User: What is the target, and where does the binder sit on it? These are the sequences.

Target: MSSEVFDHLPSFAFGDSPELADSLLELVLNGTKTATCGDLHSYEKDGEPLPQPGDQYVILDGKGQAACVIEMVTVDVRQFNEIDEVWAVLEGEGDLSLEFWQEGHREFFERNGVYAPDMKLVCEYFQLVKIFKRDQAKPKPN

Starting nanobody: QVQLQESGGGLVQAGGSLRLSCAASGSTLSIYPMGWYRQAPGKQREFVAISFLGRTYLAGSVKGRFTISRDNAKNTVYLQMNSLEPEDTAVYYCNVDIGGRNYWGQGTQVTVSA

Folding the sequences together gives this model.
């Protein structure tokens, strides 16, 4: 498998800690998580362009190792208080309920200093394109 | 304009089965989440099942009894409901999420008698 196809893609890890990055990554790898969101103001403050449908990203694990490639399917902007049950299911956390999503994301955005009930979120649906091998005993090259 | 048409509801004895269908009209919807919610009398609407990009999501209360499938060529999603219990009695609603806009069908009544 050639890694050169993916060498030029932007990369990131989910969450704000190695432990959260690993747990959210596992949800992506097992098919439970197909959506993510982030603070729109942070994109604007940093001058970062919003993702577009078709954009691909390398997702890093909590140690910074490349774990998979995802591709954005749709991207839209919603307020935190406009997030609904369908979104919570696709983001894939906990019991998939809106209540679990709201509490977890409120806590996340609070500890990151950006929470407001009407804060705008960049909401991204994505699909898994490729999974990289990362176990302790790396497979030998073919 | 997206329109959703549910069918397949009805009255069934506990332990029985039903298959719900939901046909969506419009352009190809294969890249959008599509599935089922339900609302029992006196309760809030709750998630049942969603299909998205070849993957399926099922509520814990129906896992192992219900199966969701999807025919993208027909813009149709199906809910196979087996081993039905009286607590499954509800109006079942079809849903598609297109870029954050949720479209809902009219609902179909499922009634499970003891």
């Amino acid at each position: 498998m050639s890694s050169e196809v993916f060498d030029h893609l932007p990369s990131f890890a989910f969450g704000d800690s190695p432990e959260l990055a690993d747990s959210l990554l596992e949800l992506v790898l097992n098919g439970t998580k197909t959506a993510t969101c982030g603070d729109l103001h942070s994109y604007e403050k940093d001058g970062e362009p919003l993702p577009q449908p078709g954009d691909q990203y390398v997702i890093l694990d909590g140690k910074g190792q490349a774990a998979c490639v995802i591709e954005m399917v749709t991207v839209d902007v919603r307020q935190f208080n406009e997030i609904d049950e369908v979104w919570a299911v696709l983001e894939g956390e906990g019991d998939l309920s809106l209540e679990f999503w709201q509490e977890g994301h409120r806590e996340f955005f609070e500890r990151n200093g950006v929470y407001a009930p009407d804060m705008k979120l960049v909401c991204e649906y994505f699909q898994l394109v490729k999974i990289f091998k990362r176990d302790q005993a790396k497979p030998k090259p073919n | 304009q997206v329109q959703l048409q549910e069918s397949g509801g009805g009255l069934v004895q506990a332990g029985g089965s039903l298959r719900l269908s939901c046909a969506a009209s419009g352009s190809t919807l294969s890249i959008y989440p599509m599935g089922w919610y339900r609302q029992a009398p006196g309760k809030q609407r709750e998630f049942v099942a969603i299909s998205f990009l070849g993957r399926t999501y099922l509520a814990g209360s129906v896992k192992g009894r219900f199966t969701i499938s999807r025919d993208n060529a027909k813009n149709t999603v199906y809910l196979q409901m087996n081993s039905l219990e009286p607590e499954d009695t509800a109006v079942y609603y079809c849903n598609v999420d297109i870029g954050g806009r949720n479209y809902w069908g009219q609902g179909t009544q499922v009634t499970v008698s003891a």

Advisor: The target is a DUF984-containing protein from Alphaproteobacteria. Its site combines a hydrophobic helical patch (V86, V89, L90), strand residues including V73, T74, Y125 and Q127, and a loop carrying G31, T32 and T34. Target D76, R78, D84 and E85 add charge.

All structures and outcomes here are unverified predictions, computed rather than measured. Numbering is sequential along each chain, with no antibody scheme. Substitutions are always in the binder, and each step is made from and compared with the reference, the best design so far.

User: Does P33G make the binder–target association less stable?

Advisor: Yes, association is predicted to become less stable. In the starting design, P33 in CDR1 rests against target L90 and Y125. Glycine removes that ring and loosens the backbone, either of which may matter, but the variant cannot be placed reliably on the target.

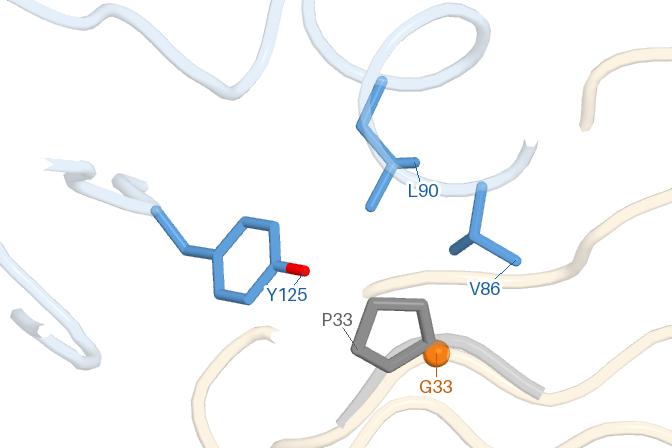
P33G overlaid on the reference pose near target V86, L90 and Y125, with the old side chain gray, the new orange and target residues blue. Dashes in these pictures mark polar contacts in a single prediction; the text goes by what most predictions agree on, which may be fewer bonds.

User: Does the variant with F52G and G100Y outperform the reference at binding?

Advisor: No, it is predicted to underperform. F52 in CDR2 lies against target T34, L90 and Y125, while the backbone of G100 in CDR3 hydrogen-bonds to target D76. The new contacts are uncertain. An emptied space or a constrained loop could be responsible.

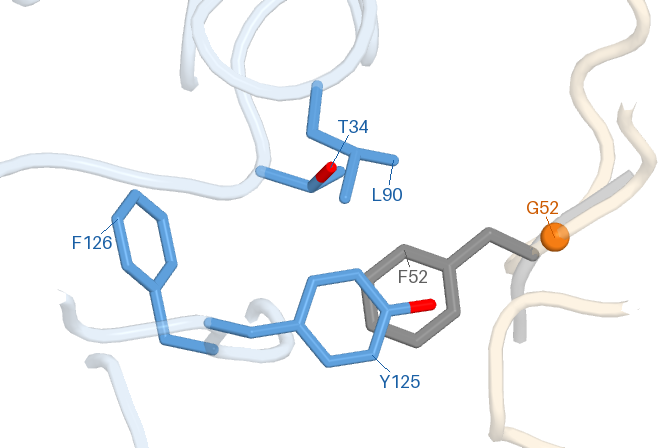
F52G beside target T34, L90 and Y125.

User: Tell me whether F52L, L53I and R55W affect binding.

Advisor: They seem to: predicted binding weakens. Alongside F52 in CDR2, L53 touches target Q127 and R55 touches target G31. This step reshapes two hydrophobic side chains and swaps a flexible cation for a bulky ring. With no dependable pose, the cause stays open.

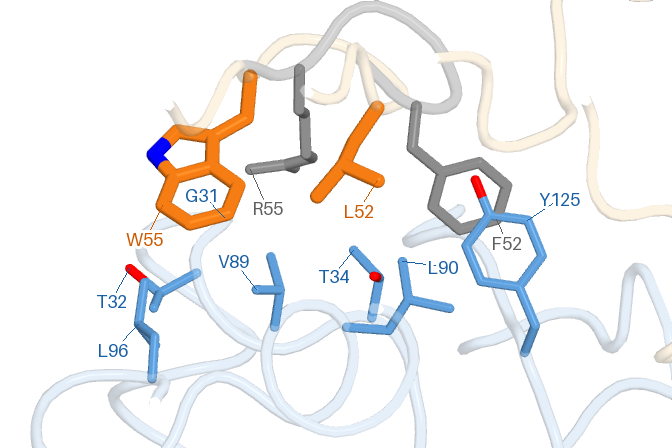
F52L and R55W near target G31, T34, L90 and Y125.

User: Should I expect I31W with R55K to leave binding intact, or change it?

Advisor: Expect a change for the worse. I31 in CDR1 meets target V73, where tryptophan may be too bulky. Lysine keeps the charge of R55 but changes its shape. The new geometry is unresolved, so neither substitution can be singled out.

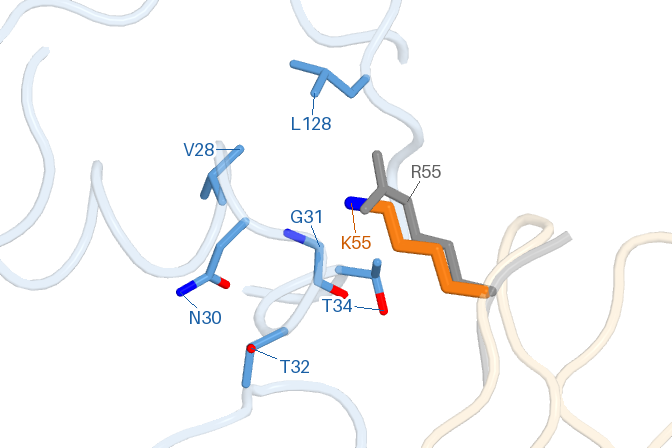
R55K overlaid on the reference pose near target G31, T32 and T34.

User: Do I50Y, R55L and N95L make the association less stable?

Advisor: Yes, computed stability falls. I50 in CDR2 sits against target V86 and V89, R55 meets target G31, and N95 in CDR3 only grazes target V86. Tyrosine might crowd the helical patch, although there is no trustworthy pose to confirm it.

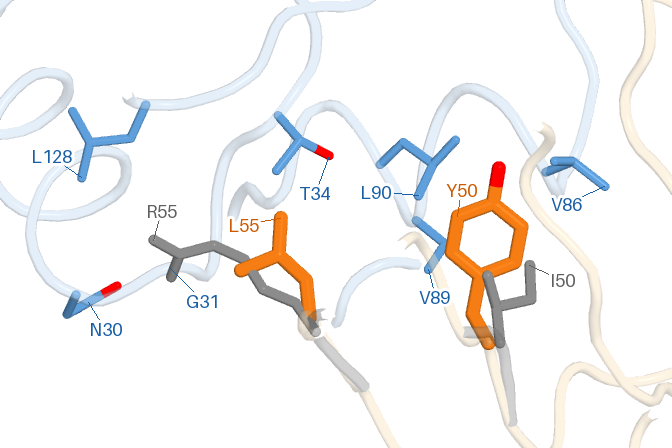
I50Y and R55L overlaid on the reference pose near target G31, V86 and V89.

User: Does combining F52Y, G99Y and N102I outperform the reference?

Advisor: No, it underperforms in the prediction, and its placement is unclear. F52Y adds a hydroxyl to a ring that met target L90 and Y125. In CDR3, G99Y adds bulk near target D76 and R78, and N102I removes an amide that hydrogen-bonded to target D84. Any of these could contribute.

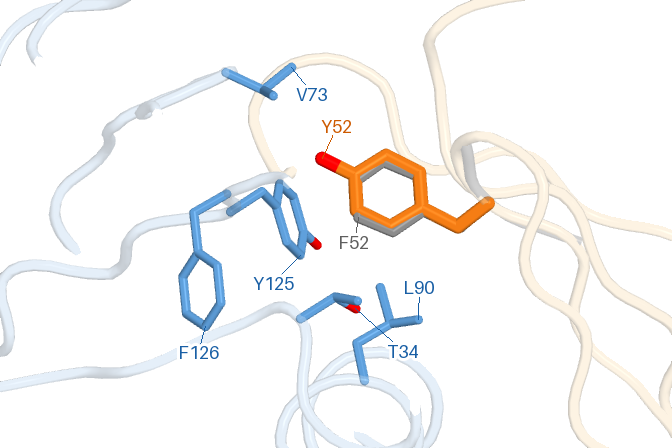
F52Y overlaid on the reference pose near target T34, L90 and Y125.

User: Tell me whether P33S with Y57G affects binding.

Advisor: It seems to: modelled binding weakens. Y57 in CDR2 hydrogen-bonds to target T34 and the target G31 backbone, and leans on target T32, V89 and L90. Both this side chain and the proline ring disappear, plausibly leaving too little contact around target L90. No reliable pose emerges.

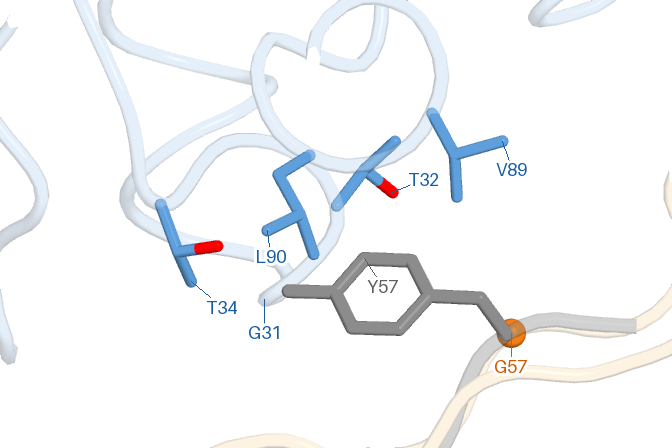
Y57G overlaid on the reference pose near target G31, T34, V89 and L90.

User: Should I expect F52L, L53Q and Y57L to leave binding intact?

Advisor: No, expect it to worsen. Leucines replace two CDR2 aromatics that touched target L90, and a polar amide replaces the leucine beside target Q127. Where the new side chains settle is unknown, so contacts cannot explain the result.

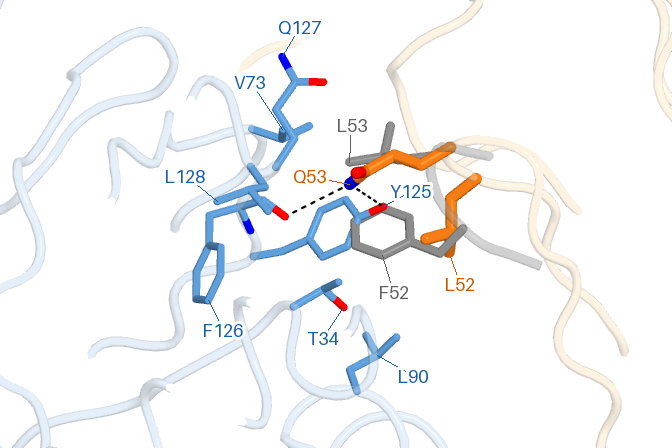
L53Q and F52L near target L90, Y125 and Q127.

User: Do L53H, Y57L and G99H destabilize the association?

Advisor: Yes, according to the prediction. Histidines enter positions that faced target Q127 and skirted target D76 and R78, while leucine cannot make the side-chain hydrogen bonds of Y57. Lost polar contacts or added bulk may hurt, but the bound arrangement is uncertain.

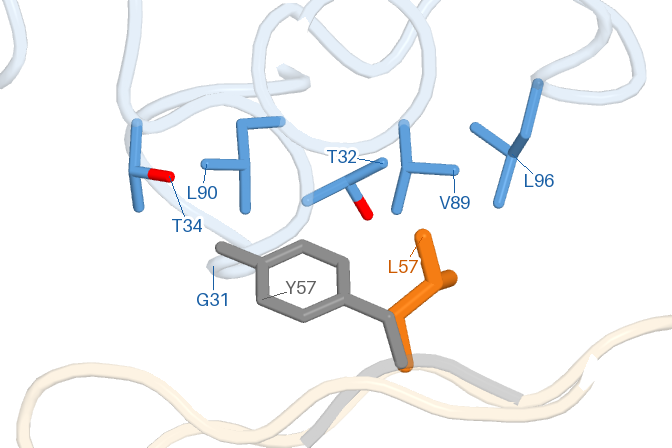
Y57L overlaid on the reference pose near target G31, T32, T34 and V89.

User: Does the F52L, Y57H and D97E variant outperform the reference?

Advisor: No, they are predicted to perform alike, so the starting design stays. L52 keeps contact with target L90 and Y125. H57 loses the tyrosine's hydrogen bonds and rests on target V89 and L96. In CDR3, E97 retains the salt bridge to target R78 but leaves target V86 and Y125.

Gains elsewhere may compensate: the binder's I31 backbone hydrogen-bonds to target Y125, its L53 touches that tyrosine, and its R55 bonds to the target G31 backbone.

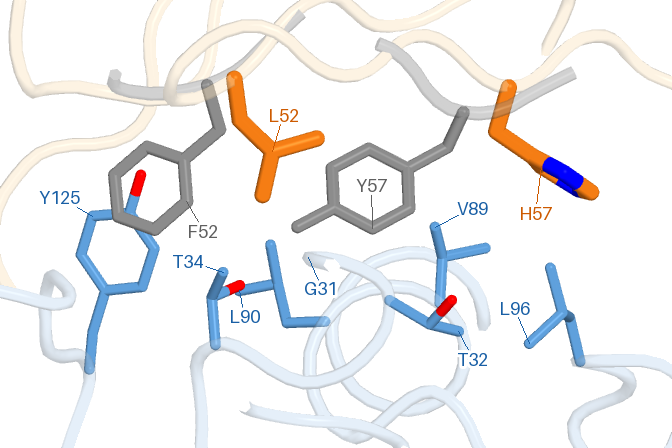
Y57H and F52L near target V89, L90, L96 and Y125.

User: Tell me whether D97A alone affects binding.

Advisor: It seems to: predicted binding weakens. D97 forms a salt bridge with target R78, hydrogen-bonds to target Y125 and touches target V86. Alanine has no settled pose. In this design, those contacts apparently outweigh any repulsion from nearby target D84.

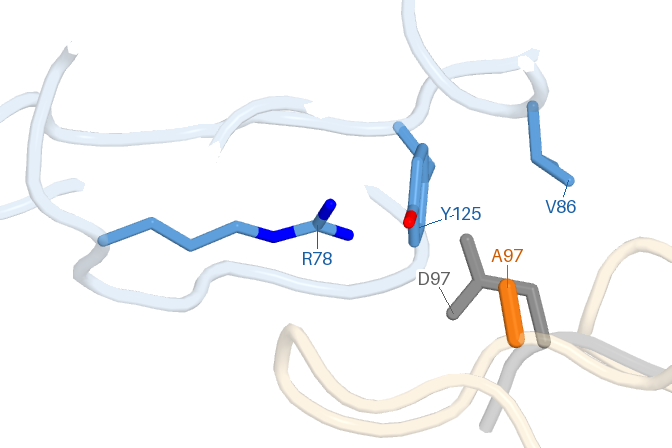
D97A beside target R78, V86 and Y125.

User: Should I expect F52T, L53I and Y57Q to leave binding intact, or change it?

Advisor: Expect a large change for the better, and this variant becomes the reference. T52 keeps contact with target T34 and Y125 but leaves target L90. I53 still meets target Q127 and gains a backbone hydrogen bond to target Y125. Q57 gives up the tyrosine's network and only brushes target T32 and L96.

Elsewhere, the binder's I31 backbone bonds to target Y125, its framework F47 reaches target L96, and its N102 meets target V86. Its D97 loses both the salt bridge and the hydrogen bond, so these are dispensable in this setting. Smaller polar side chains may let CDR2 sit better against the strand, but the credit belongs to the combination.

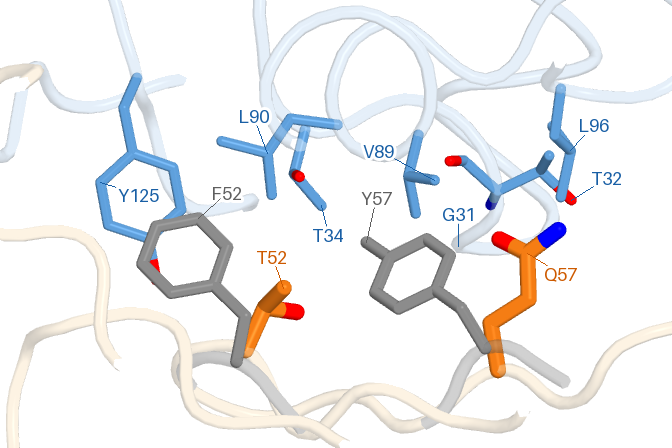
Y57Q and F52T near target T32, T34, L96 and Y125.

User: Do I31T, Q57T and N102D make the association less stable?

Advisor: Yes, it is predicted to be less stable. T31 keeps the backbone bond to target Y125 but loses contact with target V73, and T57, like Q57, makes only glancing contacts. D102 still touches target V86, but trades a hydrogen bond to target D84 for two neighboring negative charges. Repulsion and lost packing are plausible causes.

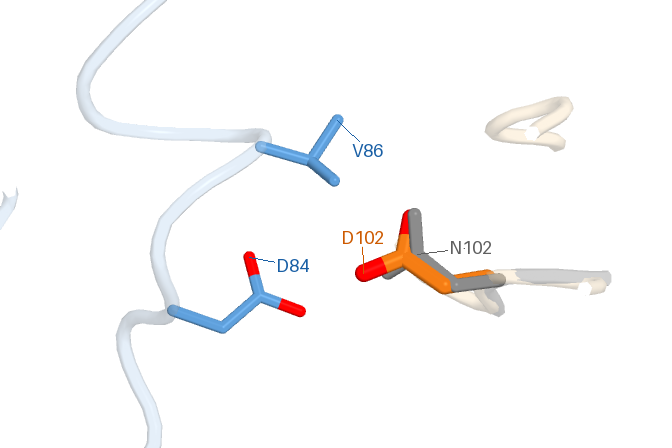
N102D beside target D84 and V86.

User: Does the G99A variant outperform the reference at binding?

Advisor: Yes, it is predicted to outperform, and G99A is carried forward. Glycine only skims target T74, D76 and R78, whereas alanine sits against target T74. The methyl group probably fills a small gap and may also steady CDR3.

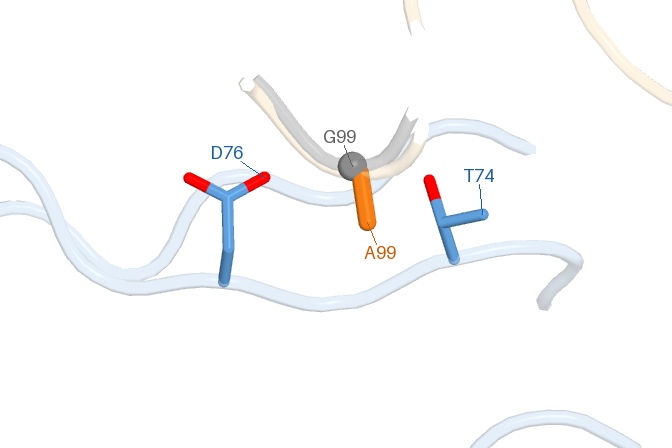
G99A beside target T74 and D76.

User: Tell me whether P33V, Q57R and N102A affect binding.

Advisor: They seem to: predicted binding weakens greatly. The step removes the proline against target L90 and Y125, and the amide bonded to target D84. It also puts a long cation where Q57 now rests on target T32 and L96. Without a credible pose, the loss cannot be divided among them.

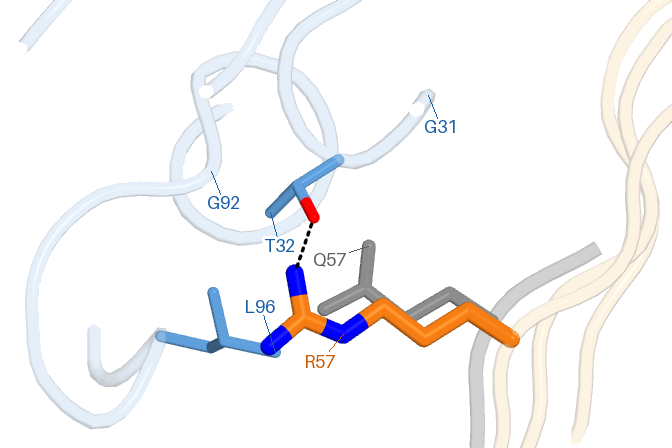
Q57R near target G31, T32 and L96.

User: Should I expect I31K with R55S to leave binding intact, or change it?

Advisor: Expect a change for the better, and both join the reference. K31 preserves the contact with target V73, presumably through its hydrocarbon stem, and the backbone bond to target Y125. S55 still touches target G31 and adds a hydrogen bond to its backbone. That bond may help, as may lysine's charge on an acidic target, but neither substitution is tested alone.

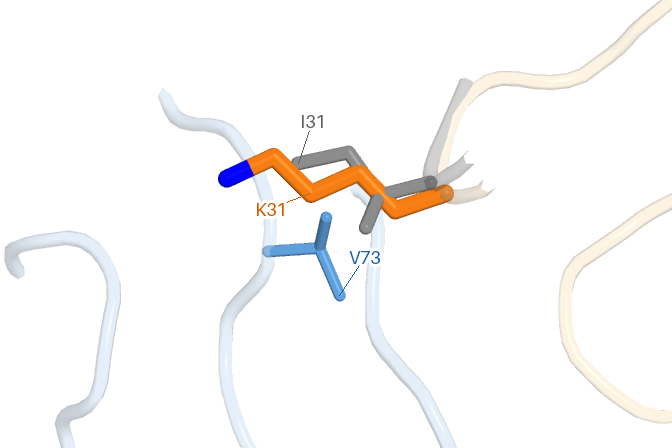
I31K beside target V73.

User: Does I53L make the association less stable?

Advisor: No, computed stability is about the same, so I53 stays. Both isomers touch target Q127 and make the backbone bond to target Y125. This reversal suggests that the earlier CDR2 gain owes more to F52T, Y57Q or both than to L53I.

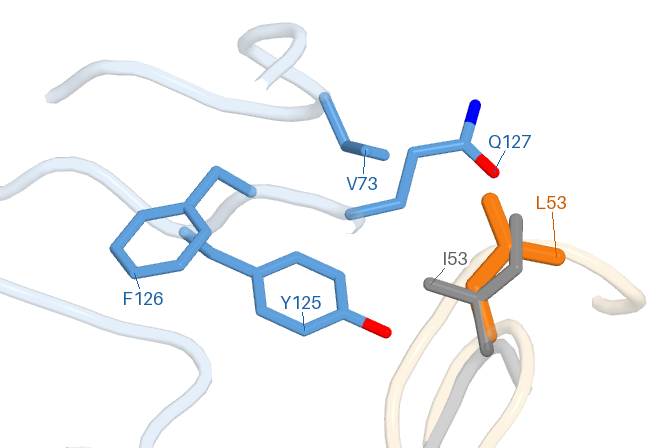
I53L near target Y125 and Q127.

User: Which design is best overall?

Advisor: The best carries I31K, F52T, L53I, R55S, Y57Q and G99A. It is predicted to bind far better than the start, with a confidently modelled interface.

Final sequence: QVQLQESGGGLVQAGGSLRLSCAASGSTLSKYPMGWYRQAPGKQREFVAISTIGSTQLAGSVKGRFTISRDNAKNTVYLQMNSLEPEDTAVYYCNVDIAGRNYWGQGTQVTVSA

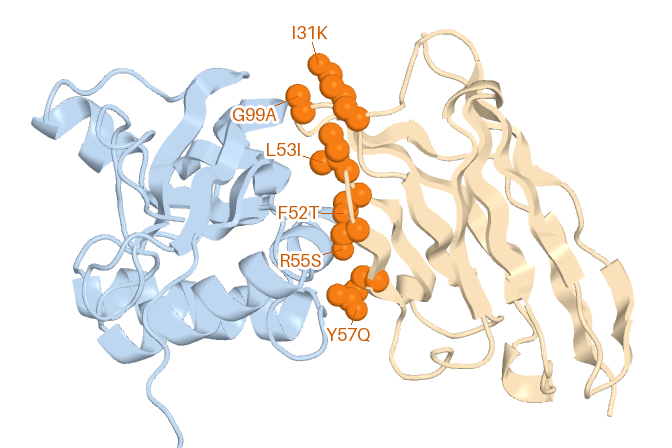
The final complex, with the target pale blue, the binder pale orange and side chains that differ from the start as orange spheres.

User: What does this target want from a binder?

Advisor: The predictions favor hydrophobic cover over the helical patch: binder P33 on target L90, binder F47 and I50 on target V89, and framework Y37 and W104 on target V86. Framework R45 pairs with target E85, although no step tests these framework residues.

Along the strands, they favor backbone hydrogen bonds from binder positions 31 and 53 to target Y125. Position 31 suits a side chain that reaches target V73, position 53 accepts isoleucine or leucine, and position 99 prefers alanine to glycine against target T74. Facing the target loop, they favor the uncharged polar binder residues T52, S55 and Q57, with the last hydrogen-bonding to target T32 in the final design. They also favor keeping binder D97, and the neutral amide of binder N102 beside target D84.

The clearest substitutions to avoid are P33G and D97A, each predicted to weaken the starting design on its own. Large rings at binder positions 31, 50, 55, 99 or 100, and an acid at 102, also look unfavorable, though that evidence comes only from combined substitutions.